Side-chain swaps in a minibinder against a Gordonia DUF1801 protein

The target is a DUF1801 domain-containing protein from Gordonia sp. X0973.

Target sequence: MAKTRPTGESVTDFIASIANARRRADTSTAVEMFRSVTGARPEMWGPSIIGFGRNPYTTADGAEHDWFTVGLSPRRQALTLYGISEAAHADLLDRLGPHTTGKGCLYVKNLADVDEEVLRRLVEISWRENDDAATTT

Starting binder sequence: MTIEEMLRLIDEVFREGHVEANPELAKEYRAIKAAANRPGLSRRERRALVRRFKPFIYQYMAELEELAQ

Computed backbone of the complex, before any changes:
């Protein structure tokens, strides 16, 4: 699979390009929530992922890479929230409202159907857990 | 994420068959799985393996979804 990288493209233009009005509004709301919780500037990663933060990692061949810490993408079937650890807080997930899970991500069809405070908390915890430089205690 | 969940996810990734087209990613998953199966891992070592694994699994899902668009 090709490696997804920061593109330098405008997040604002990407959001404006989303045809479905509900998904566009939910994406805008989620970006603001992620920005508020993380303090990080949103960046485009590949054609459709909005990422927050940068976590360096090294592959076995010694090459250095970056990945975002948490992110989101408006997909056909759902708004995907990346980097949200489902195993960290099953109690919070039980209180979130309608969602499904994937490998290291959450899928939400409509943000209006989930509890905003619970989602903010999940993002906050995931941000702290994935930021090794800030979370050693 | 627990180390047990990590190991389950690694097995699922290989079962799905997409990772074999990416030898470097497959190598990373195999190395993490091998390290996780060593006896006597401390809690700190388990956390470190999970932390090492996370960027790979997050990237796996994100890139699969990009291909499906």
């Amino acid at each position: 699979m090709a490696k997804t990288r920061p593109t330098g493209e405008s997040v604002t233009d990407f959001i404006a390009s989303i045809a479905n009005a509900r998904r566009r509004a939910d994406t805008s709301t989620a970006v603001e929530m992620f920005r508020s919780v993380t303090g990080a500037r949103p960046e485009m990663w590949g054609p459709s992922i909005i990422g927050f933060g940068r976590n360096p990692y090294t592959t076995a061949d010694g090459a250095e890479h970056d990945w975002f810490t948490v992110g989101l993408s408006p997909r056909r079937q759902a708004l995907t929230l990346y980097g949200i650890s489902e195993a960290a807080h099953a109690d919070l997930l039980d209180r979130l409202g309608p969602h499904t899970t994937g490998k290291g991500c959450l899928y939400v069809k409509n943000l209006a159907d989930v509890d905003e405070e619970v989602l903010r908390r999940l993002v906050e915890i995931s941000w702290r857990e994935n930021d090794d430089a800030a979370t050693t205690t | 994420m627990t180390i047990e969940e990590m190991l389950r996810l690694i097995d699922e990734v290989f079962r799905e068959g997409h990772v074999e087209a990416n030898p470097e990613l497959a190598k990373e998953y195999r190395a993490i799985k091998a390290a996780a199966n060593r006896p006597g891992l401390s809690r700190r070592e388990r956390r470190a393996l999970v932390r090492r694994f996370k960027p790979f699994i997050y990237q796996y899902m994100a890139e699969l979804e990009e291909l499906a668009q």

All structures and outcomes here are computed predictions, not measurements.

If the binder undergoes Met61Pro + Glu63Leu in its third helix, the complex is predicted to form far less readily. Met61 packs against the target's Lys103 and Cys105, and Glu63 hydrogen-bonds to the target's Thr4, but the variant has no reliable placement. Proline may disrupt the helix and leucine cannot supply those bonds, though neither swap can be singled out.

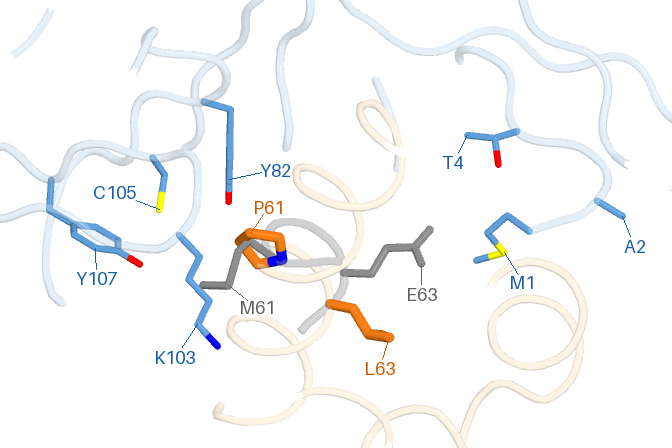
Met61Pro + Glu63Leu near the target's Thr4, Lys103 and Cys105, with old side chains gray, new ones orange and target residues blue. In every panel, a dashed line is a polar contact in that particular model; only those that persist from model to model count as bonds in the text.

The Arg52Trp variant shows better predicted binding. Arg52, in the same helix, has no lasting contact with the target, whereas tryptophan lies against the target's Thr59 and Ala60 and hydrogen-bonds to the backbone of Thr58. Its broad ring probably covers surface that the flexible arginine leaves unused. The swap is carried forward.

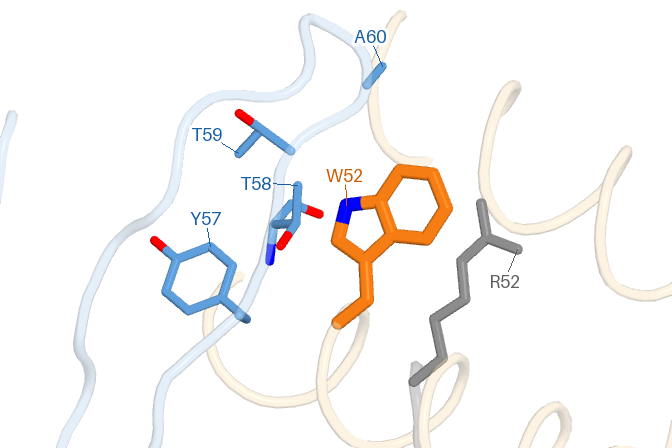
Arg52Trp beside the target's Thr58, Thr59 and Ala60.

The Glu66Asp variant's modelled grip is about as tight as that of the best design so far. Both acids form a salt bridge with the target's Arg75, suggesting that this third-helix position tolerates a shorter side chain with the same charge. Glu66 stays.

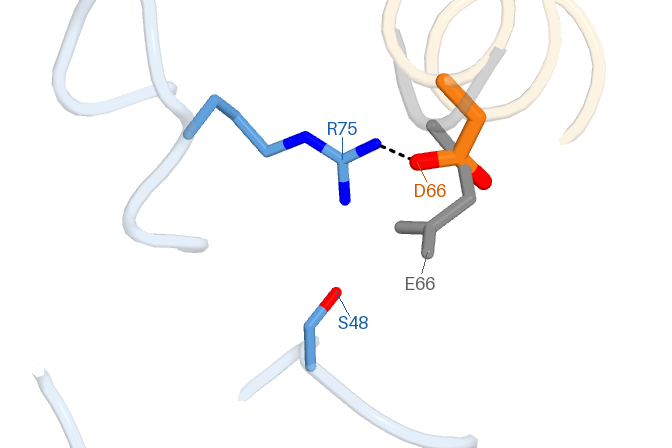
Glu66Asp with the target's Ser48 and Arg75.

The Trp52Leu variant loses much of its predicted affinity. Leucine only grazes the target's Tyr57, giving up tryptophan's backbone bond and its packing on the target's Thr59 and Ala60, and the binder shifts position. A hydrophobic side chain alone does not appear sufficient here, and Trp52 is retained.

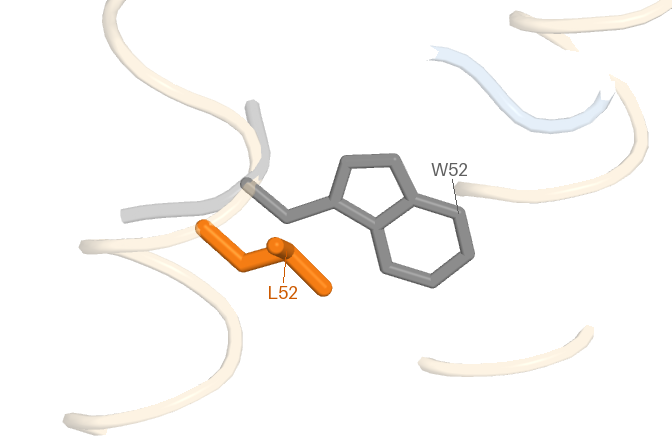
Trp52Leu, with the old binder laid onto the new pose and no target residue close enough to be drawn.

The next step, Arg51Val, impairs predicted binding. Arg51 extends from the third helix to rest on the target's Asn55 and Pro56, while valine merely brushes the target's Ala133. The short, branched side chain probably lacks the reach needed, so arginine stays.

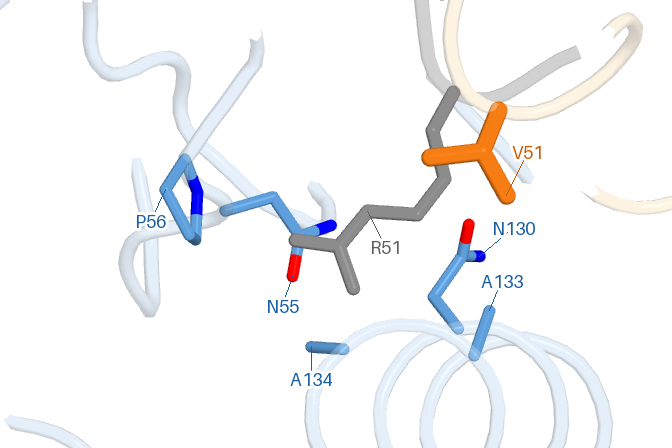
Arg51Val among the target's Asn55, Pro56 and Ala133.

In the presence of Lys54Ala, modelled binding appears greatly diminished. Lys54, also in the third helix, hydrogen-bonds to the target's Asn130, and the variant finds no convincing bound position. Alanine removes both length and positive charge, which may matter more than that single bond. The swap is dropped.

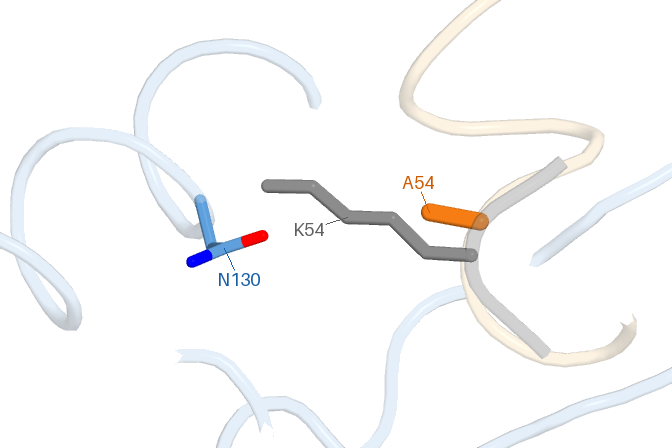
Lys54Ala near the target's Asn130, with the variant laid onto the earlier design's pose.

With Asn22Asp + Gln59Glu, the complex is expected to form more readily. In a binder loop, Asn22 only skims the target's Met1, whereas Asp22 forms a salt bridge with the target's Lys3. In the third helix, Gln59 bonds to the target's Thr4 and packs on its Trp67. Glu59 keeps the Thr4 bond, packs on the target's Ala2 and Lys3, and hydrogen-bonds to the backbone of Lys3 and Thr4.

The acids plausibly suit this N-terminal segment, with its positive charge and available backbone NH groups, although their contributions cannot be separated. Both are carried forward, even though the binder's Trp52 loses its backbone bond.

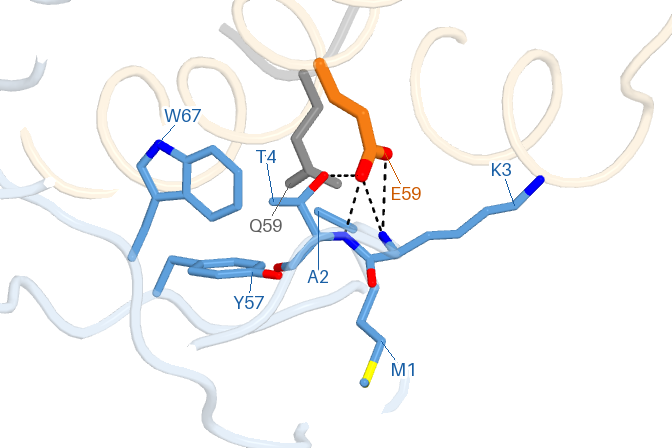
Gln59Glu with the target's Ala2, Lys3, Thr4 and Trp67.

The Glu12Trp variant shows much poorer predicted binding. Glu12, in the first helix, both packs against the target's Lys103 and forms a salt bridge with it. Tryptophan keeps only the packing, and the binder's Val13 and Glu16 also lose their contacts with that lysine. The bulky neutral ring seems to disturb a cluster organized around the positive charge, so Glu12 remains.

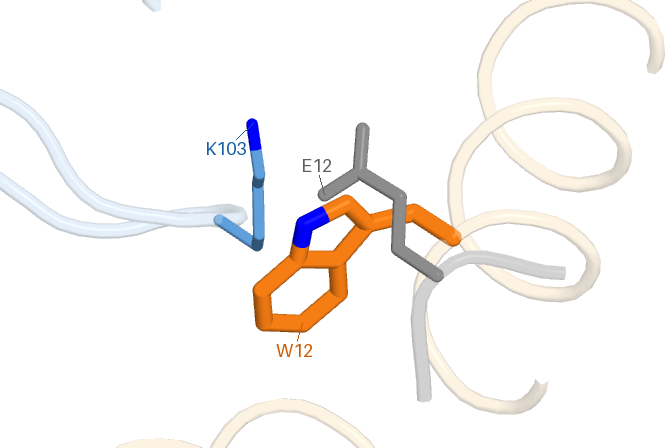
Glu12Trp against the target's Lys103.

The Lys54Arg variant's computed grip is essentially no tighter or looser than before. Arginine packs on the target's Asn130 instead of hydrogen-bonding to it. Taken with the alanine result, this suggests that a long, positive side chain counts for more than the particular bond. Lys54 is kept.

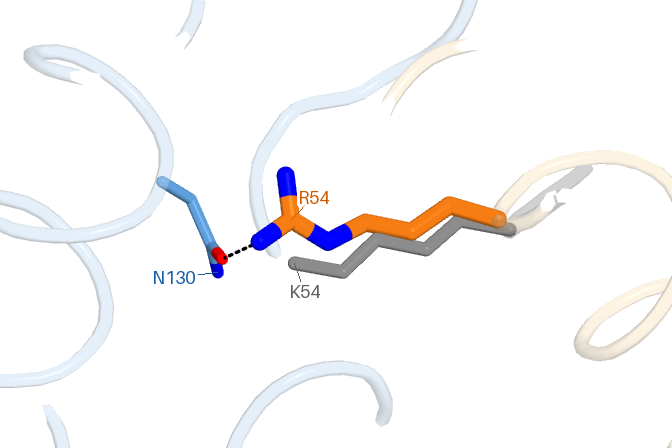
Lys54Arg beside the target's Asn130.

The Ala62Met variant roughly keeps its predicted affinity. From the third helix, Ala62 lightly touches the target's Ile49, Arg75 and Tyr82. Methionine packs properly on Ile49, but the binder's Glu65 loses its packing on the target's Arg75 and its bond to Thr80. The gain and losses may cancel, and alanine stays.

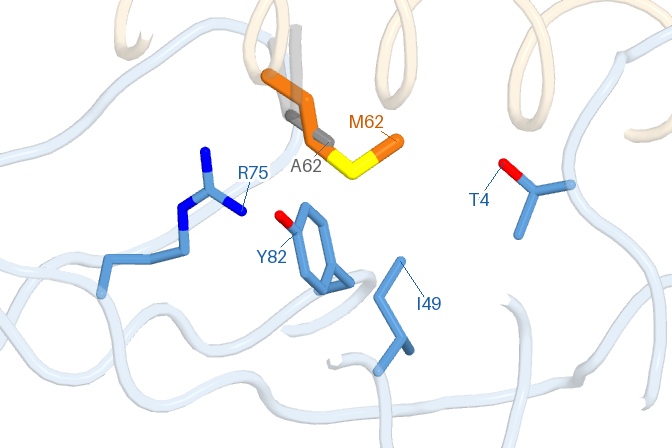
Ala62Met among the target's Ile49, Arg75 and Tyr82.

Trp52Tyr severely impairs binding in the prediction. Tyrosine settles on the target's Tyr57 rather than on Thr59 and Ala60, the binder shifts, and its Asp22 loses the salt bridge to the target's Lys3. Since neither leucine nor tyrosine preserves the pose, the size and shape of tryptophan's double ring probably matter. Trp52 is retained.

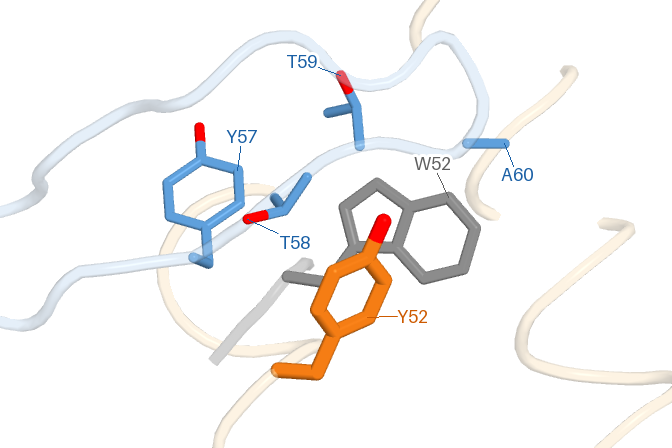
Trp52Tyr with the target's Tyr57, Thr59 and Ala60.

In the presence of Tyr58Gln, predicted binding appears enhanced. The binder's Tyr58, in the third helix, packs against the target's Trp67, Phe68, Tyr82, Gly83 and Gly104 and bonds to the Gly83 backbone. Glutamine keeps the Tyr82 packing and hydrogen-bonds to Trp67 and the Gly104 backbone, while the binder's Lys54 gains a salt bridge to the target's Glu86. A slim amide, able to donate and accept hydrogen bonds, may fit the polar groups of this aromatic site better than a ring does. This becomes the best design so far.

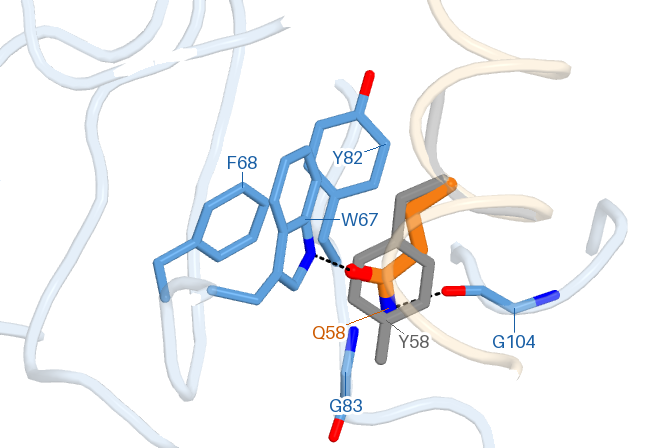
Tyr58Gln among the target's Trp67, Tyr82, Gly83 and Gly104.

If the binder undergoes Arg51Lys, its complex is predicted to form less readily. By now Arg51 packs on the target's Asn55, bonds to the Asn130 backbone and forms a salt bridge with Asp132. Lysine manages only a hydrogen bond to Asn55. Charge alone seems insufficient, probably because arginine's longer reach and forked tip engage several partners at once. Arg51 stays.

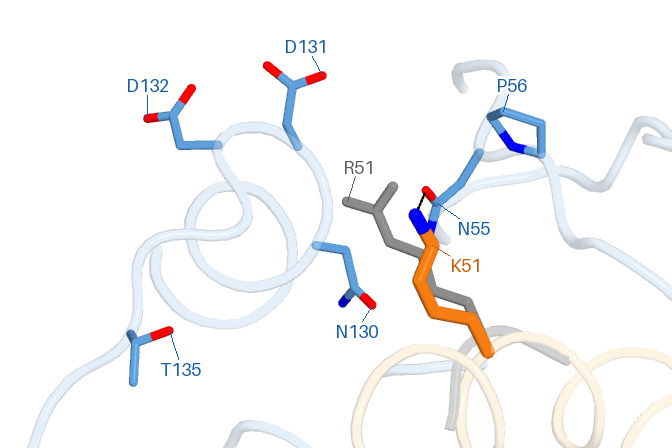
Arg51Lys with the target's Asn55, Asn130 and Asp132.

The Met61Asp variant shows far poorer modelled binding. Methionine's packing on the target's Lys103 and Cys105 gives way to a complex with no dependable pose. Despite the nearby lysine charge, this spot appears to favor nonpolar contact with its hydrocarbon stem, which aspartate, like proline in the first step, is poorly shaped to provide. Met61 remains.

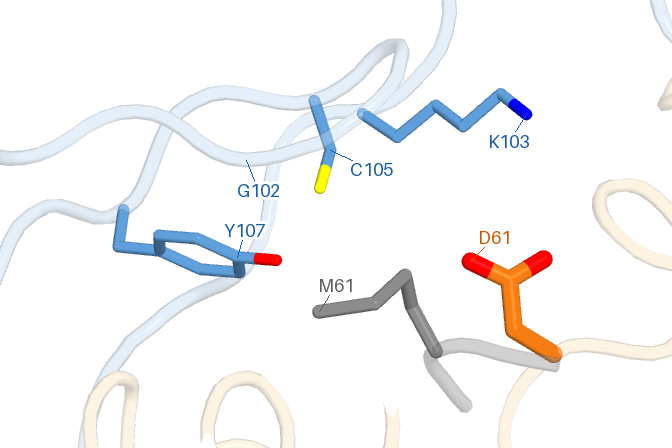
Met61Asp near the target's Lys103 and Cys105.

The Val50Ile variant's expected grip is much the same as before. Neither side chain at this third-helix position makes sustained contact with the target, so the extra carbon presumably has little to act on, although a few contacts change elsewhere. The swap is not adopted.

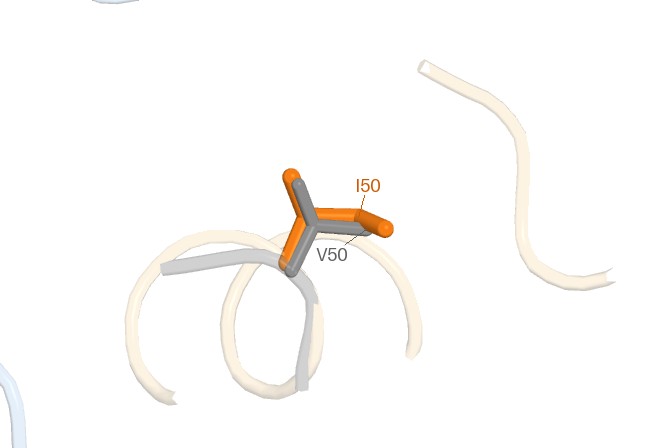
Val50Ile, with no target residue close enough to be drawn.

The Ala31Glu variant loses a great deal of predicted affinity. Ala31, in the second helix, just reaches the target's Ala60, and the variant cannot be placed with confidence. So slight a contact does not explain the loss, though a larger, charged side chain may crowd the spot. Ala31 stays.

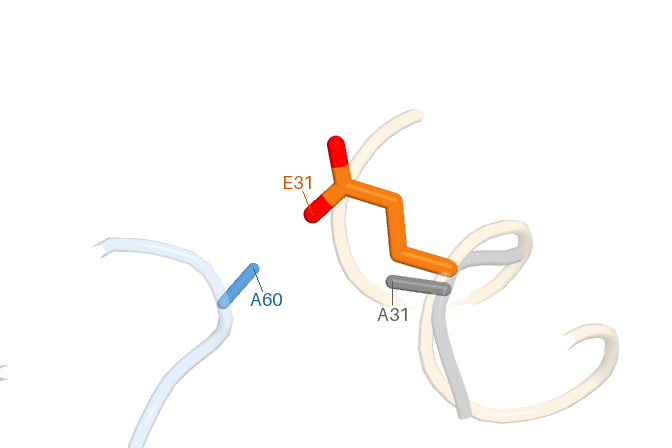
Ala31Glu near the target's Ala60, with the variant laid onto the earlier design's pose.

Ala62Lys sharply impairs predicted binding. Alanine's light contacts with the target's Ile49, Arg75 and Tyr82 are replaced by no trustworthy pose at all. Because methionine is tolerated here, length is an unlikely cause. More plausibly, a positive charge is unwelcome beside Arg75 and the nonpolar Ile49. Ala62 is kept.

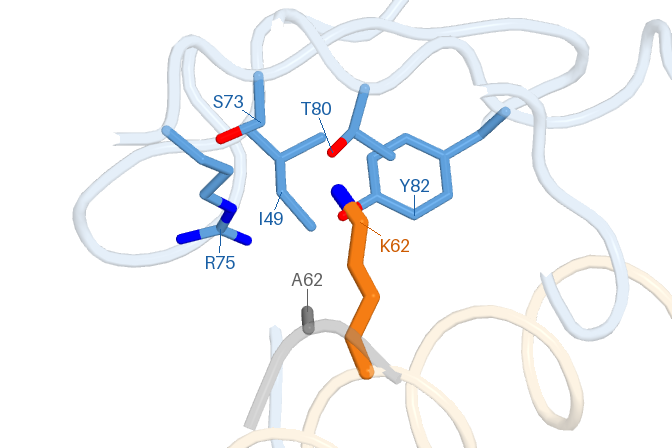
Ala62Lys near the target's Ile49, Arg75 and Tyr82, with the variant laid onto the earlier design's pose.

The best design overall carries Asn22Asp + Arg52Trp + Tyr58Gln + Gln59Glu. It has a confidently modelled interface and is predicted to bind far better than the starting binder.

Final binder sequence: MTIEEMLRLIDEVFREGHVEADPELAKEYRAIKAAANRPGLSRRERRALVRWFKPFIQEYMAELEELAQ

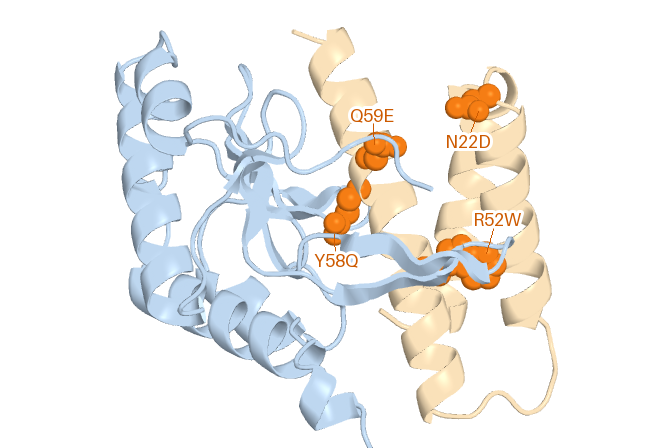
The final complex, with the target pale blue, the binder pale orange and side chains that differ from the start as orange spheres.

The predictions favor a binder whose third helix carries most of the interface. They favor arginine at binder position 51 to reach the target's Asn55 and Asp132, tryptophan at 52 over the target's Thr59 and Ala60, and lysine or arginine at 54. Binder position 58 does better with glutamine than tyrosine beside the target's Trp67 and Gly104, while 61 suits methionine against the target's Lys103 and Cys105.

Acidic binder residues are favored opposite the target's positive charges: Glu12 and Glu16 at Lys103, Asp22 and Glu59 (tested only together) at the segment around Lys3, and Glu65 with either acid at 66 at Arg75. The case for Glu16 and Glu65 rests on their modelled contacts alone.

On the binder, the predictions argue against leucine or tyrosine at 52, valine or lysine at 51, alanine at 54, and a bulky neutral ring at 12. They also disfavor charge where a nonpolar residue meets the target, as with glutamate at 31, aspartate at 61 and lysine at 62.